# Fitting a nanobody to the strands of a catfish protein

The surface this nanobody covers is mostly beta strand, with valines, isoleucines and small serines bordered by charged side chains. It belongs to the target, a lipocalin/cytosolic fatty-acid binding domain-containing protein from catfish (Siluroidei).

Target sequence: MEKFIGVWKLVNAENFDEYMKAFGISDEWRNIGHVLKPKMIISQDDDTVVFDVESLVANQKISFKLGEEFQSKTMDGKDCKVTVSLDGDSLIEVSKWDDSESCNVYMIKDGQLIKSMSYEDIVAVRTFEKV

Starting nanobody: QVQLVESGGGLVQPGGRLRLSCAASGFTYPILKMQWYRQSPGTERELVAAIKIYLGRTDYGDSVKGRFTISRDNAKTTVYLEMNSLKPEDTATYYCSAVYSKEKYWGRGTQVTVSS

Predicted complex (target, then binder):
């Protein structure tokens, strides 16, 4: 967990437009999503992990315990259940709603935080550098 | 260089067993889904099995369900296809593929021949 703690700034994205389309995000909001350079602030207080995502248009802060399911929202605003677990050197975030699921894998490689996101047959990757 | 390398193909008698391997290398970030396809001459590629690498969820084509098993190693860089109760109609070139960002990557294939 310790290697993920810090302030991370988005520096690259691959296939993110197709990922947003799969969630039904409008053309207008997808265009905004491409120009945003959000910061992701990851911290831990005791057994509680906090992901704090800051951008020009929205801030979102979630608190959770590893392995414990919590309520959240999908990118398109649907209610979902989320579990985040540690699997070796990776954080695995699984979101479930209705008959659907998505999976995000967080990994540190060459000092960068790599967030690999999958939904249906779409895979997108967002890369962050430590600030 | 991004590469998928299949191995373990060969000639086997009906009712026999084979284990195919697909080793992934050269990828910058993790592969979240890998698949096995097969193709006989004059046919389209057919999905055989798929695995969501980090979820462990598997899926199979109807013609192989109950006979084939897809799995992954602990390092999540290699997937396997255990093929049991092989039949002549399983004869094909077997391809490994990975869904990776915008594109689907393919190995060069390994031949499986089921014949007496």
């Amino acid at each position: 967990m310790e290697k993920f703690i810090g302030v991370w700034k988005l520096v690259n994205a691959e296939n993110f437009d197709e990922y947003m389309k799969a969630f039904g995000i409008s053309d207008e909001w997808r265009n905004i999503g491409h120009v945003l350079k959000p910061k992701m602030i990851i911290s831990q207080d005791d057994d509680t992990v906090v992901f704090d995502v800051e951008s020009l248009v929205a801030n979102q802060k979630i608190s959770f315990k590893l392995g414990e399911e919590f309520q959240s929202k999908t990118m398109d605003g649907k209610d979902c259940k989320v579990t985040v677990s540690l699997d070796g050197d990776s954080l695995i975030e699984v979101s479930k709603w209705d008959d659907s699921e998505s999976c995000n894998v967080y990994m540190i490689k060459d000092g960068q935080l790599i967030k690999s996101m999958s939904y249906e047959d779409i895979v997108a990757v967002r890369t962050f550098e430590k600030v | 260089q991004v590469q998928l390398v299949e191995s373990g193909g060969g000639l086997v008698q009906p009712g026999g067993r084979l284990r195919l391997s697909c080793a992934a290398s050269g990828f910058t970030y993790p592969i979240l889904k890998m698949q096995w396809y097969r193709q006989s001459p004059g046919t389209e590629r057919e999905l055989v099995a798929a695995i969501k690498i980090y979820l462990g969820r598997t899926d199979y084509g109807d013609s192989v369900k109950g006979r084939f098993t897809i799995s992954r190693d602990n390092a999540k860089t290699t997937v396997y296809l255990e093929m049991n109760s092989l039949k002549p109609e399983d004869t094909a070139t077997y391809y490994c593929s990975a869904v990776y960002s915008k594109e689907k990557y393919w190995g060069r294939g390994t031949q499986v021949t089921v014949s007496s």

Every structure and binding outcome here comes from computational prediction, not measurement. Residues are numbered sequentially along each chain, not by an antibody scheme.

The binder initially lays its CDR1 loop across hydrophobic target residues, while CDR2 reaches target Ile92, Val94 and Glu101, and CDR3 meets target Asn15 and Val123. Each candidate mutates the reference, meaning the best binder so far, and is compared with it.

## CDR2 and CDR1 on the strands

Problem: Would L55I, in CDR2, help or hurt the interaction?

Solution: L55I is predicted to help, and it joins the reference. Leucine rests against target Val94, Glu101 and Cys103, whereas isoleucine, which branches nearer the backbone, keeps only Cys103. These contacts do not explain the gain.

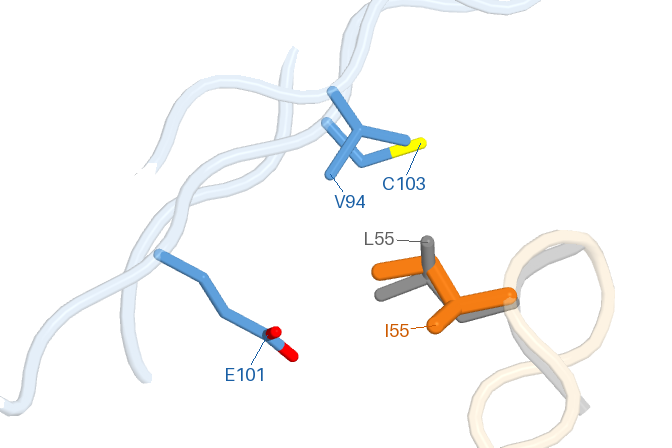
L55I beside target Val94, Glu101 and Cys103, with the old side chain gray, the new one orange and target residues blue. In every panel, a dashed line is a polar contact in that particular model; some don't hold up in repeat predictions, and the text doesn't count them.

Problem: What is the binding consequence of P30G in CDR1 together with I55V?

Solution: Predicted binding is greatly reduced. Binder Pro30 covers target Val105 and Met107, and binder Ile55 meets target Cys103, but the candidate cannot be placed reliably. Both mutations remove hydrophobic surface and glycine may loosen the loop, though neither can be blamed individually.

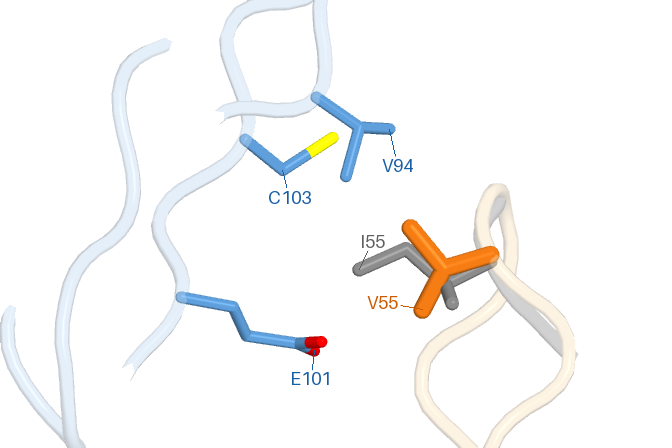
I55V with target Val94, Glu101 and Cys103.

Problem: Does the CDR1 pair T28Q and L32I improve or worsen binding?

Solution: The pair improves modelled binding, and both are kept. Position 28 trades a backbone hydrogen bond to target Lys109 for a glancing contact. Position 32 shifts from target Val105, Ser116 and Ser118 to Ser118 and Val123, while binder Pro30 picks up target Ser116. The loop may sit better, but the credit cannot be divided.

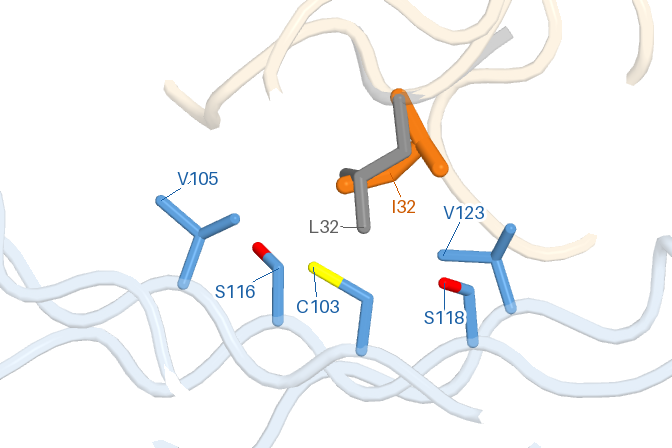
L32I among target Cys103, Val105, Ser116, Ser118 and Val123.

## The polar edges

Problem: With K52R in CDR2 and S101A in CDR3, is the binder stronger or weaker?

Solution: It is predicted to be weaker. Binder Lys52 forms a salt bridge with target Glu101; arginine instead lies against target Glu120 and hydrogen-bonds to its backbone. Alanine lacks the hydroxyl of binder Ser101 and loses the hydrogen bond to target Glu14. Either loss could matter.

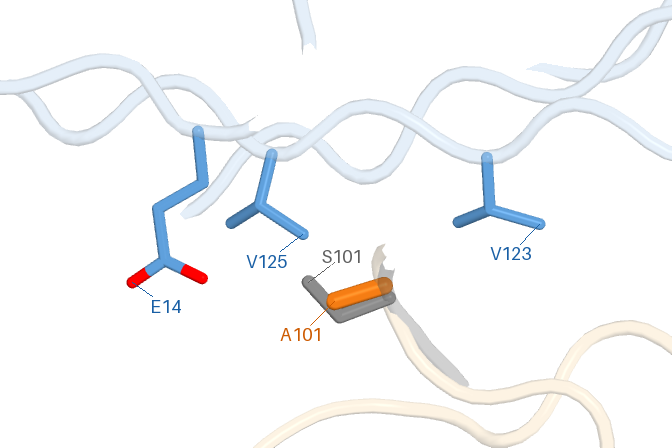
S101A near target Glu14, Val123 and Val125.

Problem: Is S101G worth making on its own?

Solution: Probably not, as binding is predicted to fall steeply. The hydrogen bond to target Glu14 disappears, and glycine only grazes target Asn15 and Val123. Alanine also loses that bond, in a candidate that suffers less, so glycine's flexibility may add a cost.

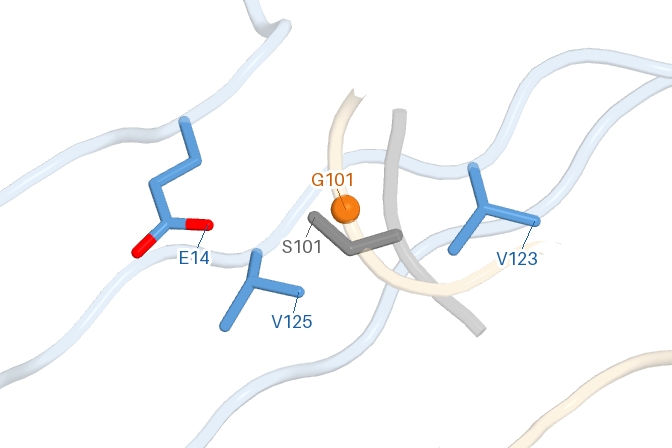
S101G near target Glu14, Val123 and Val125.

Problem: Would F27Y, in CDR1, help or hurt?

Solution: Neither, really, according to the prediction, so the reference keeps Phe27. Both rings merely brush target Lys109, which suggests that an added hydroxyl has little to engage.

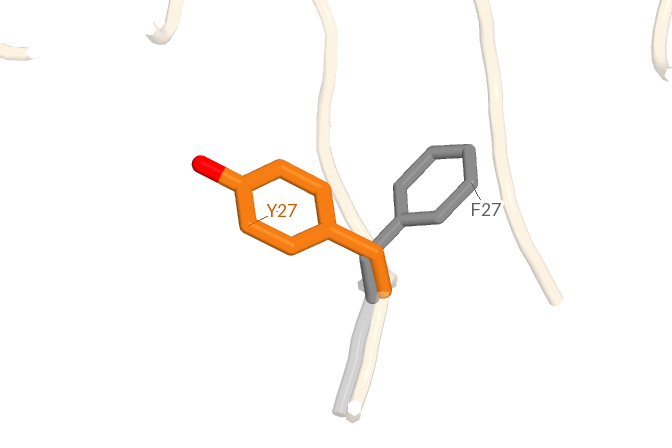
F27Y, with no target residue near enough to be drawn.

Problem: How would you summarise the effect of Y100K, in CDR3?

Solution: Computed binding drops sharply. Tyrosine only skims target Val123 and Val125, while lysine makes a salt bridge with target Glu14. However, binder Tyr29 loses its hydrogen bond and packing with that glutamate, and binder Pro30 loses target Ser116. The new charge pair may come at the price of unsettling CDR1.

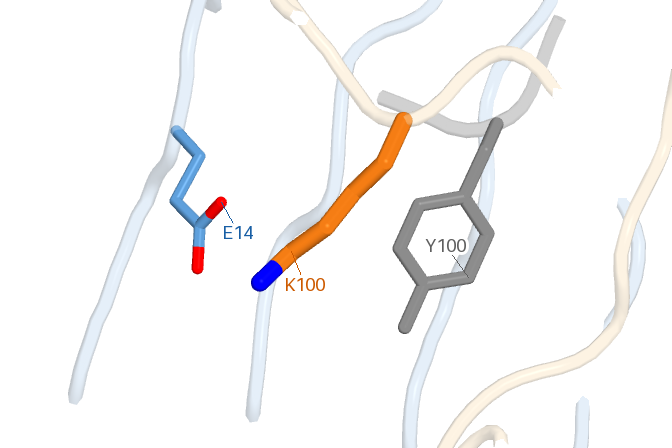
Y100K with target Glu14.

## CDR1 around target Met107 and Ile114

Problem: Does P30E improve or worsen binding?

Solution: It worsens predicted binding severely. Proline lies against target Val105, Met107 and Ser116, and with glutamate no dependable binding arrangement emerges. A charge probably suits this largely nonpolar patch poorly, and the loop also loses proline's rigidity.

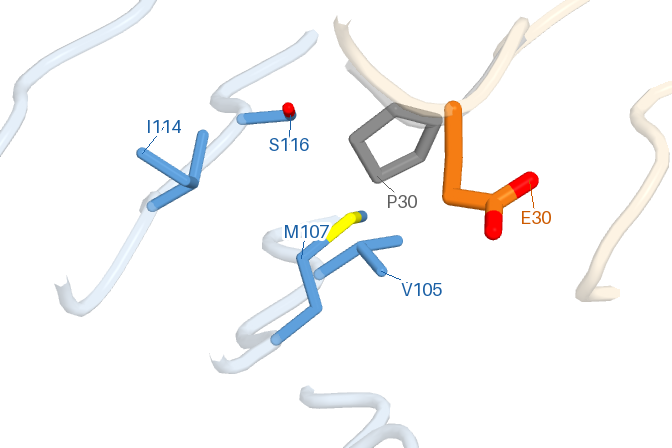
P30E facing target Val105, Met107, Ile114 and Ser116.

Problem: Would Y29K give a stronger or weaker binder?

Solution: A much weaker one is expected. Tyrosine hydrogen-bonds to target Glu14 and presses against it, Ile114 and Val125, whereas the lysine candidate has no trustworthy placement. A flexible, charged chain seems a poor substitute for a broad ring over hydrophobic residues.

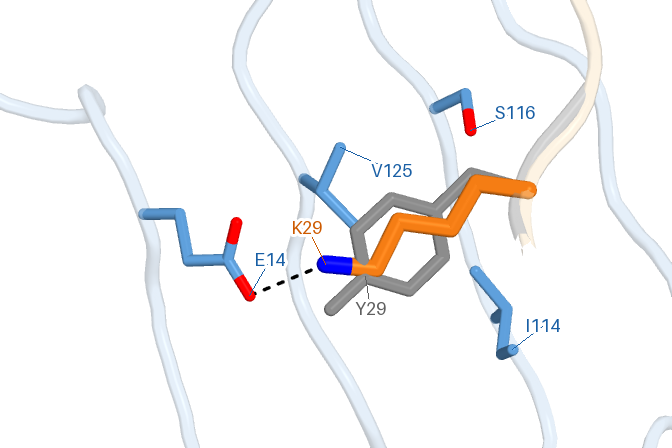
Y29K beside target Glu14, Ile114, Ser116 and Val125.

Problem: Is it worth combining Y29K with P30T?

Solution: Probably not; a large fall in binding is predicted. The pair replaces the side chains covering target Val105, Met107, Ile114 and Val125, and the complex is too uncertain to interpret. Since Y29K alone is so damaging, this says little about threonine except that it offers no rescue.

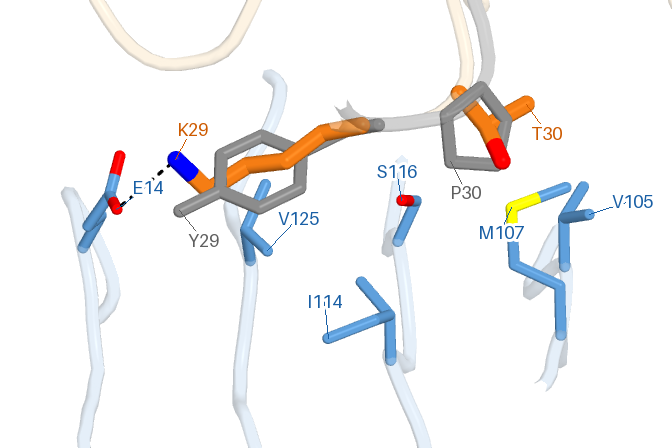
Y29K and P30T with target Glu14, Val105, Met107, Ile114, Ser116 and Val125.

## CDR3 and CDR1 around target Val123

Problem: Would K102Y, in CDR3, help or hurt?

Solution: It is predicted to hurt. Lysine leans on target Asn15, and tyrosine keeps that contact while adding target Glu14. The extra packing does not explain the decline, although removing a positive charge near a glutamate might contribute.

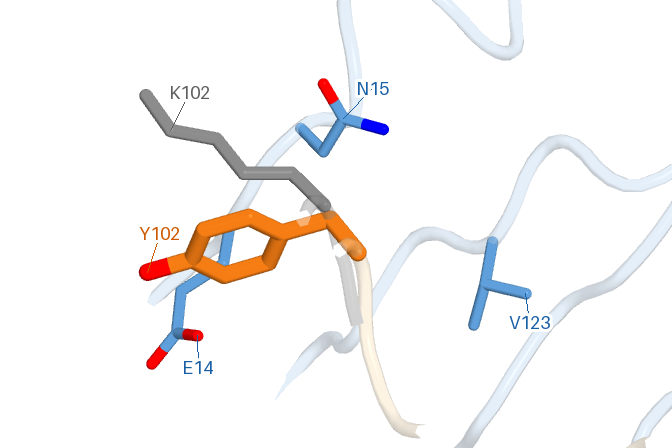
K102Y near target Glu14, Asn15 and Val123.

Problem: What does I32F, in CDR1, do to binding?

Solution: It enhances modelled binding and enters the reference. Isoleucine reaches target Ser118 and Val123; phenylalanine also spans Cys103, Val105, Ser116 and Met117. The small cysteine and serines plausibly leave room for a flat ring between the valines.

Elsewhere, binder Gln28 gains a hydrogen bond to target Lys109, and binder Tyr54 and Ile55 reach target Cys103 and Glu101, respectively. Binder Tyr29 lets go of target Glu14, so that interaction appears dispensable here.

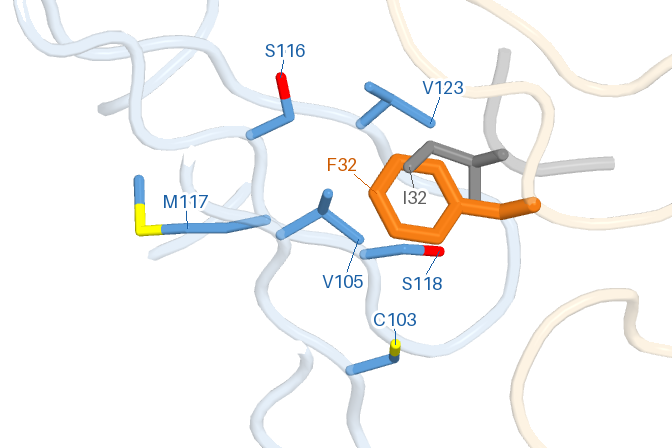
I32F among target Cys103, Val105, Ser116, Met117, Ser118 and Val123.

Problem: Can you tell whether V99L, in CDR3, improves or worsens binding?

Solution: It looks neutral in the prediction, and the reference retains Val99. Valine sits against target Asp121, and the longer leucine also reaches target Val123. That brings no evident benefit, perhaps because binder Phe32 already contacts the same valine.

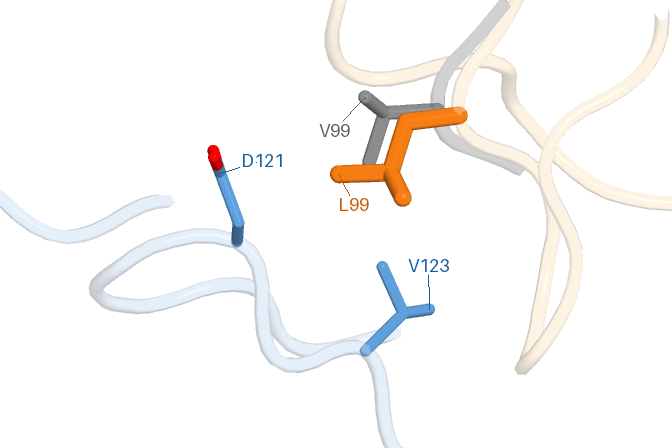
V99L beside target Asp121 and Val123.

Problem: If F32L restores the starting residue, is the binder stronger or weaker?

Solution: It is predicted to be far weaker. Leucine keeps target Val105, Ser116, Met117 and Ser118 but misses Cys103 and Val123. Binder Gln28 loses its hydrogen bond, and binder Pro30 and Tyr54 lose some packing, although binder Tyr29 regains target Glu14. Hydrophobic character without the ring's reach seems insufficient.

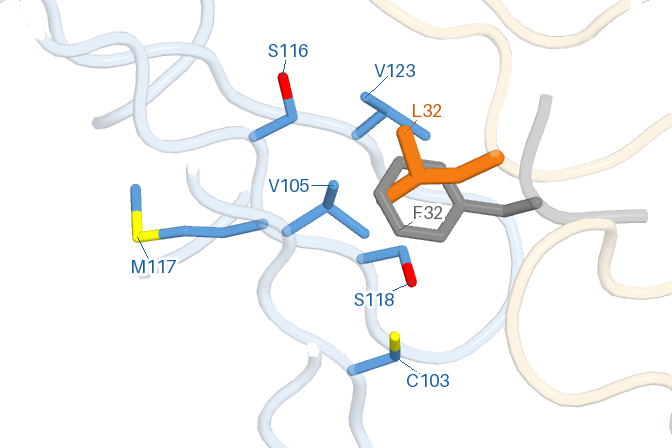
F32L among target Cys103, Val105, Ser116, Met117, Ser118 and Val123.

Problem: Is F32Y worth making?

Solution: Probably not, since binding is expected to fall. Tyrosine meets target Ser118, Asp121 and Val123, giving up Cys103, Val105, Ser116 and Met117. Its hydroxyl may be hard to accommodate where phenylalanine lies, displacing the ring.

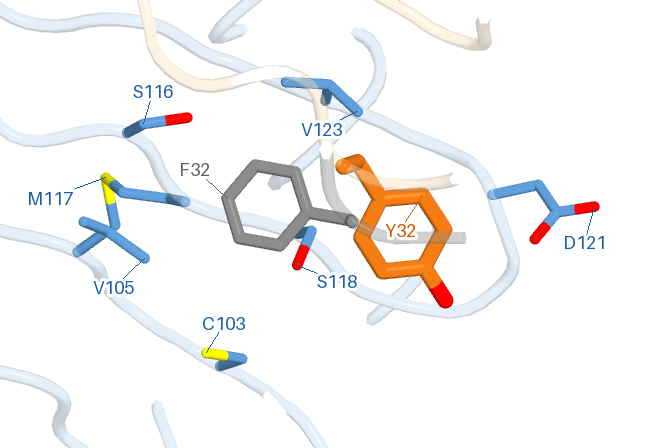
F32Y with target Cys103, Val105, Ser116, Met117, Ser118, Asp121 and Val123.

Problem: Would Y100A help or hurt the interaction?

Solution: Y100A is predicted to help and is carried forward. Both tyrosine and alanine make only marginal contact with target Val123, so the contacts leave the gain unexplained. Given the lysine result, a small, uncharged residue may simply interfere least with its neighbours.

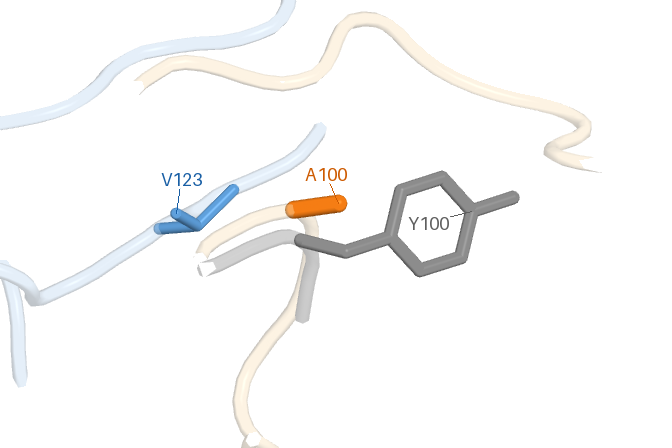
Y100A near target Val123.

Problem: With Ala100 now in the reference, what is the consequence of F32Y?

Solution: Predicted binding is greatly reduced, and Phe32 stays. Of the broad patch under phenylalanine, tyrosine retains only target Cys103 and Ser118. A loss in both backgrounds supports the inference that this site prefers a ring without a polar tip.

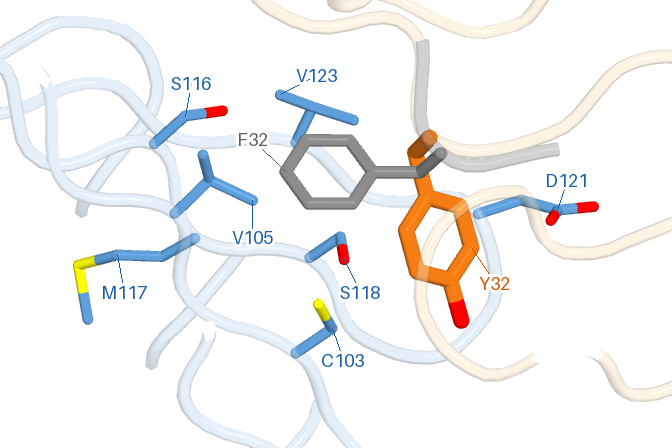
F32Y among target Cys103, Val105, Ser116, Met117, Ser118, Asp121 and Val123.

## The whole interface

The best design carries T28Q, L32F, L55I and Y100A relative to the start. Its predicted binding is far better, and its interface is modelled with confidence.

Final nanobody: QVQLVESGGGLVQPGGRLRLSCAASGFQYPIFKMQWYRQSPGTERELVAAIKIYIGRTDYGDSVKGRFTISRDNAKTTVYLEMNSLKPEDTATYYCSAVASKEKYWGRGTQVTVSS

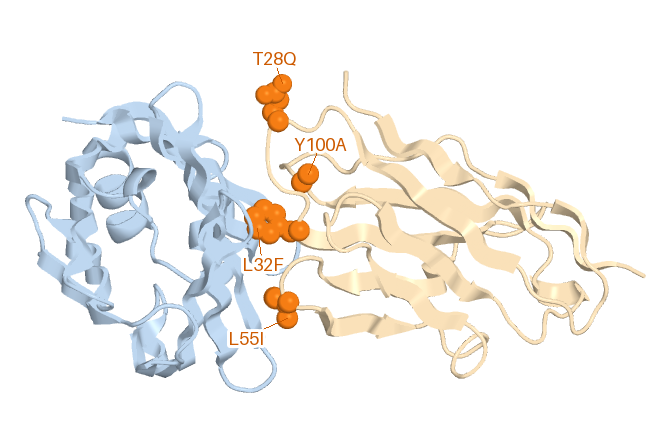
The final complex, with the target pale blue, the binder pale orange and the side chains changed by T28Q, L32F, L55I and Y100A as orange spheres.

The predictions favor a binder that covers the target's strands with rings from CDR1: Tyr29 over target Ile114 and Val125, Pro30 over target Val105, Met107 and Ser116, and the nonpolar Phe32 across the patch between target Cys103 and Val123. In CDR2, aromatic Tyr54 and branched Ile55 extend that cover to target Ile92 and Val94.

Around this core, the favored design sets positive side chains against acidic ones: binder Lys33 with target Asp121, binder Lys52 and Arg57 with target Glu101, and the binder's framework Lys76 with target Asp87, though none of these pairs is tested in isolation. Binder Gln28 adds a backbone hydrogen bond to target Lys109. CDR3 touches lightly and fares best with small Ala100, polar Ser101 and charged Lys102.

The predictions argue against lysine at binder positions 29 and 100, glutamate at 30, glycine at 101, tyrosine at 102, and leucine or tyrosine in place of Phe32. They favor preserving the CDR1 fit over collecting extra contacts at the edge.